The site on this Phytophthora histone H3 lysine-79 methyltransferase poses a mixed chemical problem: aromatic and aliphatic side chains lie among charged residues and loop backbone. A binder has to cover the greasy surface without leaving polar groups stripped of water and unpaired.

Target sequence: MPHRNAGELIPSGISSLLRELGGLCESDVFLDIGSGVGNVVVQVVLATNVAKALGVEVRQDLNDLGMKMIAKSVNSRRLLERSQLVCQDIMDMRISITPPYADATVVYWNNLLFEPRVIEFVKEELSGMFLLRKVVSSLNLCPRHRDLCHNAFCGAFKLEKVLYLPCSWKANLQQVFVYQSQ

Starting nanobody (VHH): QVQLVETGGGLVQPGGSLRLSCTASGFTFGDHRMNWVRQAPGKGLEWLSGIDADGGTTYYVDSVKGRFTISRDNAKNTLYLQMNSLQPDDTAVYFCARKDPDPGSGPIRKIYWGQGTQVTVSS

Folding the sequences together gives this model.
Amino acid sequence: MPHRNAGELIPSGISSLLRELGGLCESDVFLDIGSGVGNVVVQVVLATNVAKALGVEVRQDLNDLGMKMIAKSVNSRRLLERSQLVCQDIMDMRISITPPYADATVVYWNNLLFEPRVIEFVKEELSGMFLLRKVVSSLNLCPRHRDLCHNAFCGAFKLEKVLYLPCSWKANLQQVFVYQSQ
Amino acid sequence: QVQLVETGGGLVQPGGSLRLSCTASGFTFGDHRMNWVRQAPGKGLEWLSGIDADGGTTYYVDSVKGRFTISRDNAKNTLYLQMNSLQPDDTAVYFCARKDPDPGSGPIRKIYWGQGTQVTVSS
């Protein structure tokens, strides 16, 4: 990962995102790719009726801190029931076929600092996730819609809307791309 | 009511071929994108291939590209999957599926599929 501290949506930004998605319900499984300490996962569990919220994070120190915070929370019962944080390199996972990740219906992926080869790997995995209805990305994953290039992601998903949401950078809103399954 | 009935599965040796069929009823087949998905033992649902309503555009996951060919005959309300160069990792129950658009105000997603057809690739 690059050394830069990428903009992260703050809690009000995540709240706005969840409203723009139309809410999450008991049939949804949420997946945060690059979940850090799990803040987004926690907010999703506490603010919605999602069946499960999953986080994948490569850094052991961040994942361990997130698991400690969940265990000490006044909401620990709900969080332990409905969330799962795992420390693993996404390149070492087949999320498209591996439960519970294969069951994801909404993916949140703050990928501004991901290397291009990792981005292409994850795009391919997302394309194979049949239950997936929404993909939220910090990068435009299909920058040329008029290209008839044969990217599976662009066949499986279409850009629904572009949002500008509160983030950790004071002067700017973060651009966020919402893709809908086809 | 929507019905999708998959046929053509079976036991085949590695390197072999099978052709799956899916007969649709209860809806206007030619108005819908159709898909093939599979579920291997202990694994989640894996989307393999899709085809637009008119059959003009097809899509494949990389792992089956070049080996599998999706097609449809809208006059017969039938979807096909030609599977070549089958390997043990292709062993799964195969479903054809219709996935309705996300309604936007919550995750009411209608997915219709049949009972599936078993494909077993084994020496």

All structures and binding effects here are computed estimates that still need experimental confirmation. Numbering runs sequentially along each chain rather than by an antibody scheme. Every edit is to the binder, and the parent is the best design so far.

## Mutant 1

The R33L, K99D, D102L mutant is set against the parent, and its predicted binding is far inferior. In the parent, CDR1 Arg33 hydrogen-bonds to the backbone of target Gly155. In CDR3, Lys99 bonds to the backbone of target Phe130 and Leu132, and Asp102 forms salt bridges with target Arg133 and Lys134. The mutant has no reliable pose, but aspartate plausibly suits backbone carbonyls poorly, since it cannot donate to them.

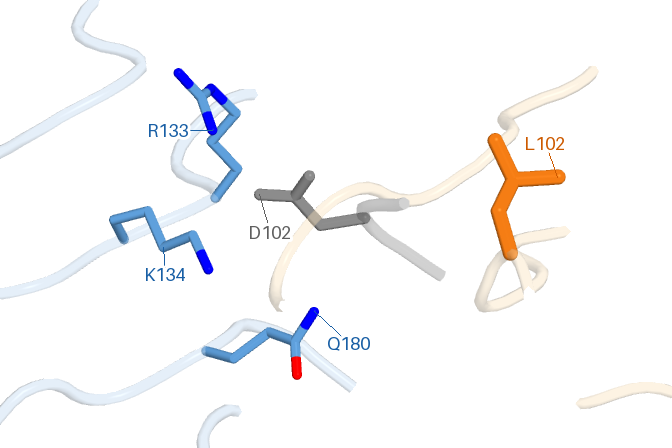
D102L overlaid on the parent's pose near target Arg133, Lys134 and Gln180, with the old side chain gray, the new one orange and target residues blue. Here and below, any dashes link polar atoms that lie close in one sampled model; the text counts only contacts that most of the models share.

## Mutant 2

Predicted engagement of the target by the R33L, K99Q, D102S, I111M mutant wanes sharply. Binder Lys99 and Ile111, both in CDR3, originally rest against target Phe130. Uncharged glutamine and flexible methionine may fit around that ring less well, though the new contacts cannot be established.

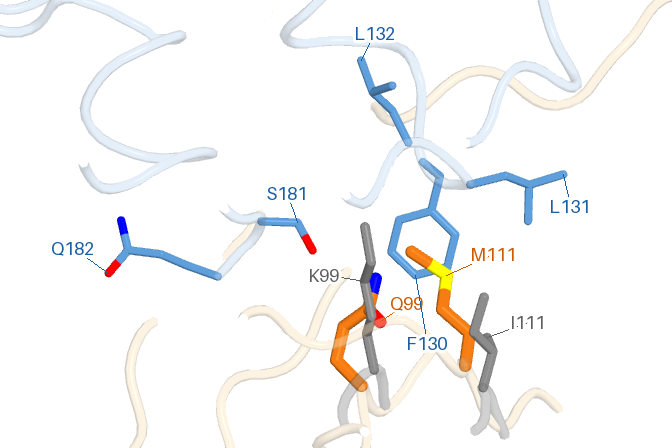
K99Q and I111M overlaid on the parent's pose near target Phe130, Leu131 and Leu132.

## Mutant 3

Under R33S, K99V, G106H and R109L, the interface is expected to become much weaker. The parent's CDR3 Arg109 lies against target Leu131 and Arg133 and bonds to the former's backbone. Together the edits remove the binder's long donors at 33, 99 and 109 and enlarge a loop glycine. With no dependable pose, none can be singled out.

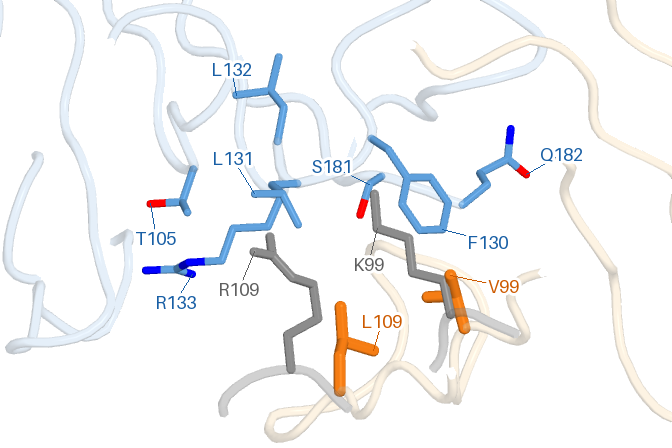
R109L and K99V overlaid on the parent's pose near target Phe130, Leu131 and Arg133.

## Mutant 4

With R33L, A97F, G104I and S105W, modelled binding weakens greatly. Binder Ala97, at the base of CDR3, already touches target Phe130, so phenylalanine may crowd it. Binder Gly104 and Ser105 only graze target Leu21 and Gly22, respectively. Where their bulkier replacements would sit is unresolved.

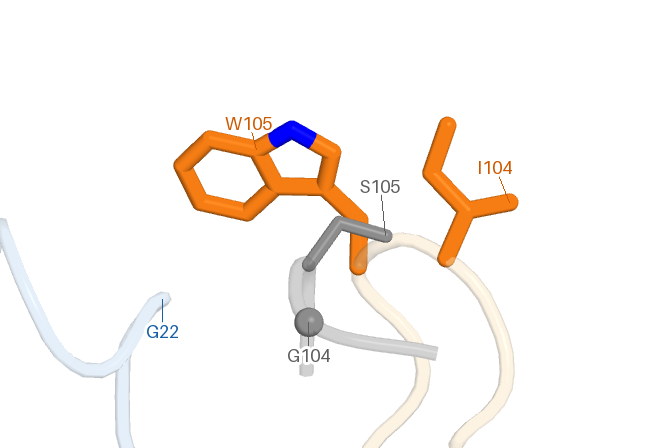
S105W and G104I overlaid on the parent's pose near target Gly22.

## Mutant 5

If R33H, G106N and I111F are made, the nanobody is predicted to bind worse. Histidine is shorter than binder Arg33, which reaches target Gly155 and Gln182. Asparagine may restrict CDR3, and phenylalanine puts a rigid ring where isoleucine met target Phe130. The mutant's placement is too uncertain to separate these effects.

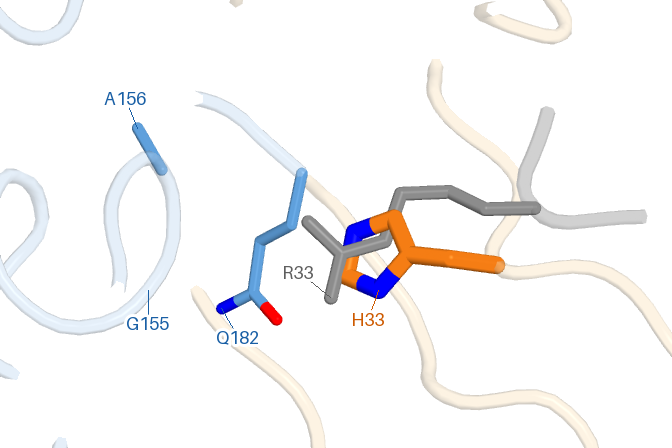
R33H near target Gly155, Ala156 and Gln182.

## Mutant 6

The R33K, Y59F, D102G, R109Y mutant is compared with the parent, and its computed binding is inferior. CDR2 Tyr59, which touches target Gly155, loses only a hydroxyl, and binder position 33 stays positive. The CDR3 edits are more drastic, removing the carboxylate facing target Arg133 and Lys134 and the arginine bonded to target Leu131. No trustworthy pose shows which matters.

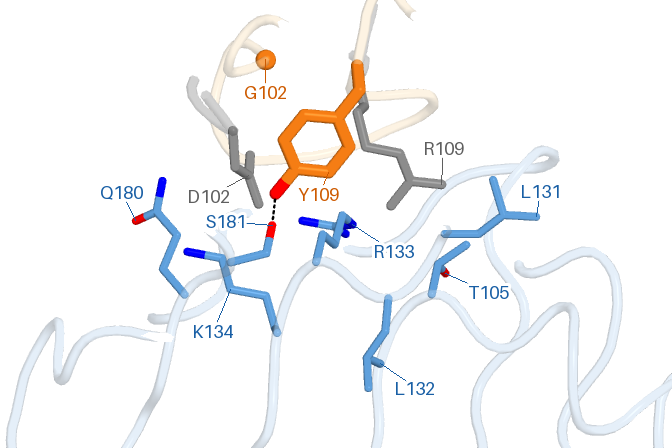
R109Y and D102G near target Leu131, Arg133 and Lys134.

## Mutant 7

Modelled engagement by the K99I, D102Q, S105V, I111W mutant falls steeply. Isoleucine cannot reproduce the hydrogen bonds from binder Lys99 to the target backbone, and tryptophan may overfill the space beside target Phe130. Added hydrophobic bulk is apparently not enough, although the bound arrangement remains unclear.

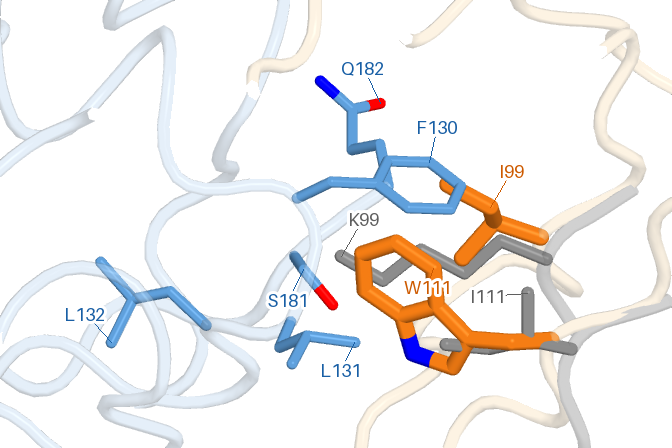
I111W and K99I overlaid on the parent's pose near target Phe130 and Leu132.

## Mutant 8

Under R33M, G104D and P107L, the predicted interface becomes far weaker. The parent's CDR3 Pro107 sits against target Cys25. Leucine keeps the nonpolar character but changes the shape, while aspartate adds charge at a flexible point nearby. The loop may be disturbed, but there are no reliable new contacts to confirm it.

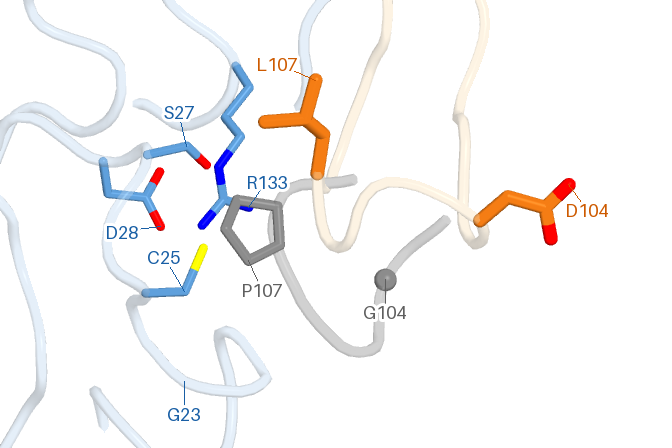
P107L and G104D overlaid on the parent's pose near target Cys25, Asp28 and Arg133.

## Mutant 9

With Y59F, P101I, P107G and I108R, predicted binding improves, and this mutant becomes the parent. Binder Ile108 had no steady partner. Arginine there forms a salt bridge with target Asp28, bonds to the backbone of target Gly23 and lies against target Cys25 and Arg133, despite the latter's like charge. The backbone of binder Gly107 bonds to target Gln180, which binder Ile101 brushes, and binder Phe59 keeps the contact with target Gly155.

Removing the prolines may let CDR3 settle differently, though the credit belongs to the whole set. The gain comes even as binder Asp102 loses its salt bridges and binder Lys99 its bond to target Leu132, so those contacts appear dispensable.

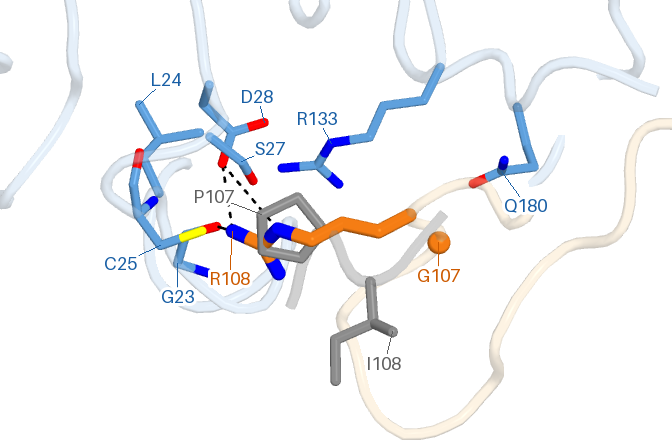
I108R and P107G near target Gly23, Asp28, Arg133 and Gln180.

## Mutant 10

If F59Q, K99W, G106Q and I111F are made, binding is expected to be far worse than the new parent's. Binder Lys99 and Ile111 still contact target Phe130, and the backbone of binder Gly106 now bonds to target Arg133. The mutant cannot be placed with confidence, but crowding by large rings and a less pliable loop are plausible causes.

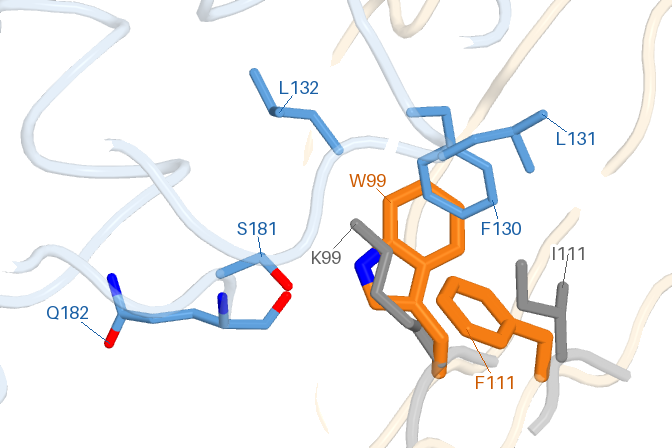
K99W and I111F overlaid on the parent's pose near target Phe130 and Leu131.

## Mutant 11

The F59Y, I101L, G107S, R109A mutant is set against the parent, and its modelled binding is far inferior. In this parent, Arg109 hydrogen-bonds to target Ser181, which an alanine side chain cannot do. Serine may also disfavor the conformation that brings binder Gly107 to target Gln180. Both ideas are tentative without a settled pose.

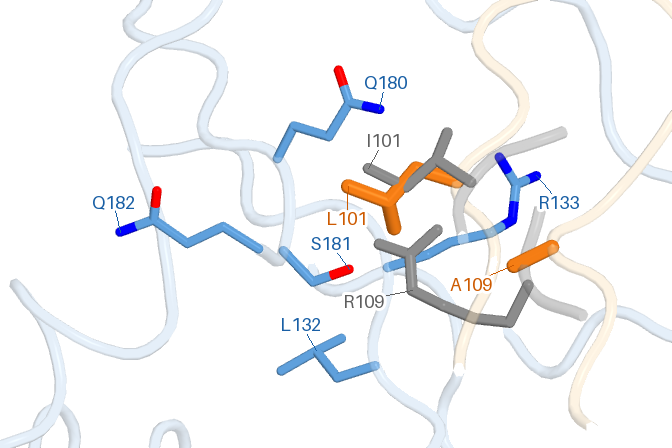
R109A and I101L near target Arg133, Gln180 and Ser181.

## Mutant 12

Computed engagement by the N35F, R108D, I111V mutant drops sharply. Reversing the charge at binder position 108 would turn attraction to target Asp28 into repulsion. CDR1 Asn35 and CDR3 Ile111 both border target Phe130, so enlarging one and trimming the other may spoil that fit too. The resulting geometry is undetermined.

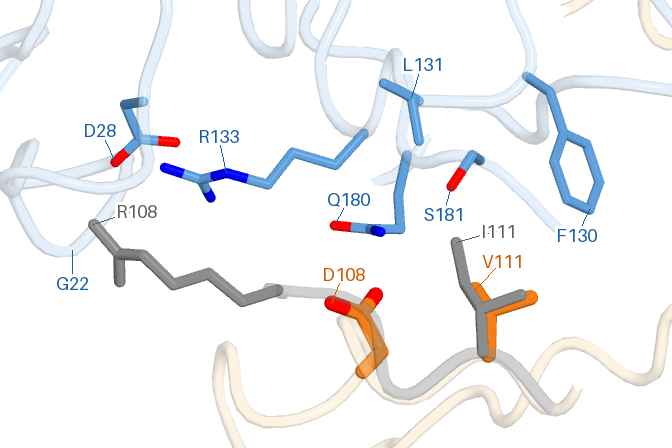
R108D and I111V overlaid on the parent's pose near target Asp28, Phe130 and Arg133.

## Mutant 13

Under R33S, S105W and G106R, the interface is predicted to become much weaker. Binder Ser105 has no steady contact to lose, whereas binder Arg33 bonds to target Gly155 and binder Gly106 to target Arg133. Arginine in place of that glycine could bring both strain and charge repulsion, though no credible pose emerges.

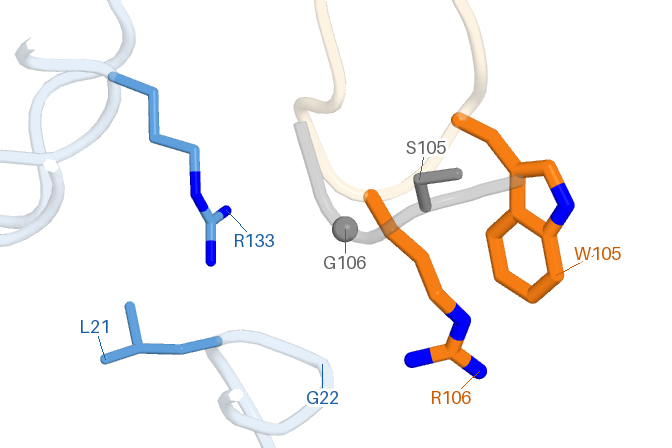
G106R and S105W near target Leu21, Gly22 and Arg133.

## Mutant 14

With R33P, F59Y and R109L, predicted binding improves greatly, and all three edits carry forward. Binder Leu109 gives up arginine's bonds to target Ser181 and nestles against target Leu131 and Arg133. A neutral aliphatic side chain plausibly suits this greasy, positively charged patch. Binder Pro33 makes no steady contact, so arginine's bond to target Gly155 is not required, and binder Tyr59 still touches that glycine.

Elsewhere, binder Ile101 gains contact with target Gln182 and binder Gly106 a backbone bond to target Lys134, while binder Lys43 and Arg108 lose touch with target Ile97 and Cys25, respectively. No edit is isolated. R109L also appears in mutant 3 and F59Y in mutant 11, so the accompanying residues evidently matter.

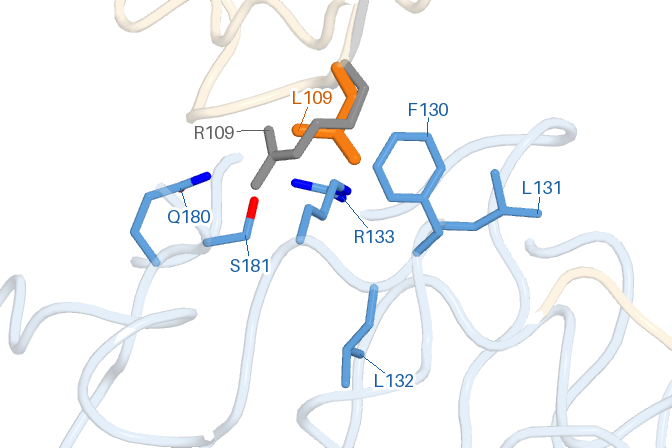
R109L near target Leu131, Arg133 and Ser181.

## Mutant 15

If G56D, I101L and G107S are made, the nanobody is predicted to bind far worse. CDR2 position 56 has no steady contact before or after. Binder Leu101 meets target Gln180 instead of Gln182. Binder Ser107 only skims target Gln180, losing glycine's backbone bond, and binder Gly106 loses its bond to target Lys134. As in mutant 11, this suggests a loop shape that relies on glycine, but I101L accompanies G107S both times.

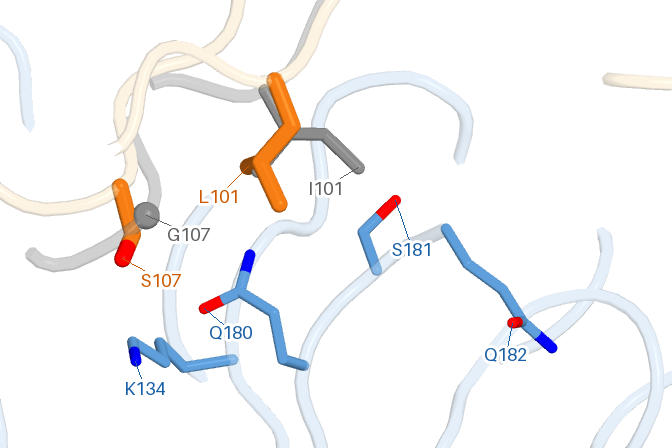
G107S and I101L near target Lys134, Gln180 and Gln182.

## Mutant 16

The K99F, R108Q, L109W, I111W mutant is compared with the parent, and its predicted binding is far inferior. Glutamine cannot keep the salt bridge from binder Arg108 to target Asp28, nor phenylalanine the bond from binder Lys99 to target Phe130. The tryptophans may be too large beside target Phe130 and Leu131, although their positions are uncertain.

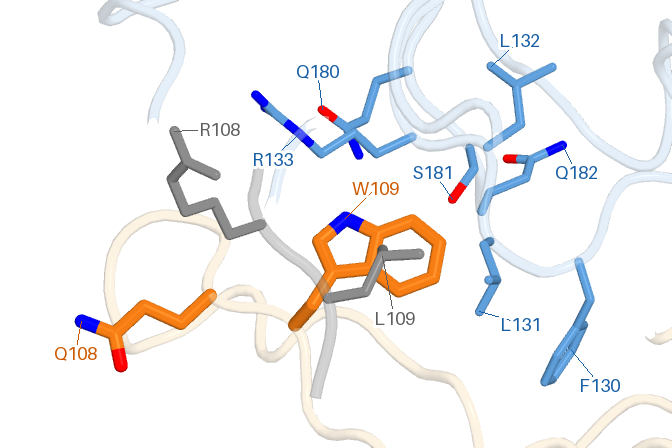
L109W and R108Q overlaid on the parent's pose near target Phe130, Leu131 and Arg133.

## Mutant 17

Expected engagement by the A97K, I101Y, G106L mutant wanes greatly. Lysine brings length and charge to where binder Ala97 meets target Phe130. Tyrosine enlarges the residue facing target Gln182, and leucine may distort the backbone that bonds to target Arg133 and Lys134. No convincing pose distinguishes these explanations, and the parent stays.

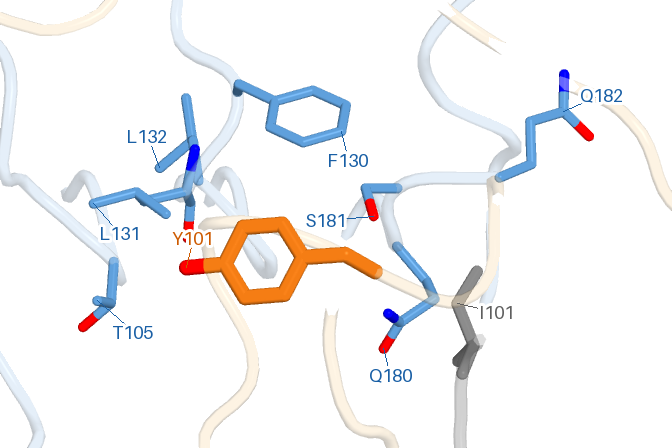
I101Y overlaid on the parent's pose near target Gln180, Ser181 and Gln182.

## What the predictions favor

The best design overall is mutant 14: QVQLVETGGGLVQPGGSLRLSCTASGFTFGDHPMNWVRQAPGKGLEWLSGIDADGGTTYYVDSVKGRFTISRDNAKNTLYLQMNSLQPDDTAVYFCARKDIDPGSGGRLKIYWGQGTQVTVSS

It differs from the start by R33P, P101I, P107G, I108R and R109L. It is predicted to bind far better, with moderate confidence in the modelled interface.

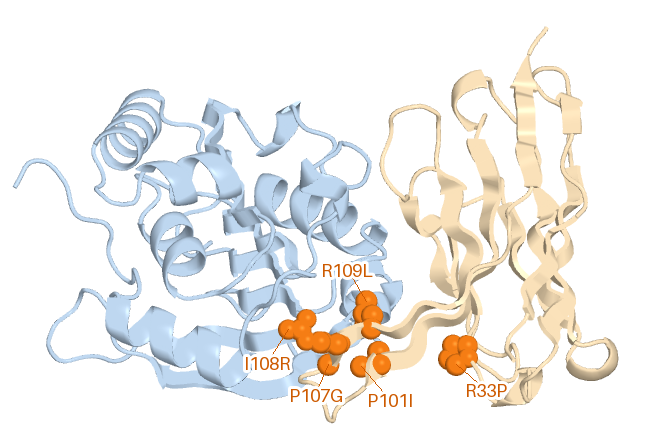
The whole final complex, with the target pale blue, the binder pale orange and side chains that differ from the start as orange spheres.

The predictions favor a close fit around target Phe130, supplied by binder Asn35, Val37, Trp47, Ala97, Lys99, Ile111 and Trp113. Within this group they point to a small residue at 97, a long donor at 99 and a medium aliphatic at 111. Framework Gly44 and Trp47 add backbone bonds to target Ile97 and Gly128.

In CDR3, they favor glycines at 106 and 107 for backbone hydrogen bonding, arginine at 108 facing target Asp28, leucine at 109 against target Leu131 and Arg133, and isoleucine at 101 beside target Gln182. Binder position 33 need not make contact.

They disfavor added bulk around target Phe130, larger residues in place of those glycines, and loss of the positive charge at binder position 108. Because every mutant combines edits, each of these preferences remains an inference.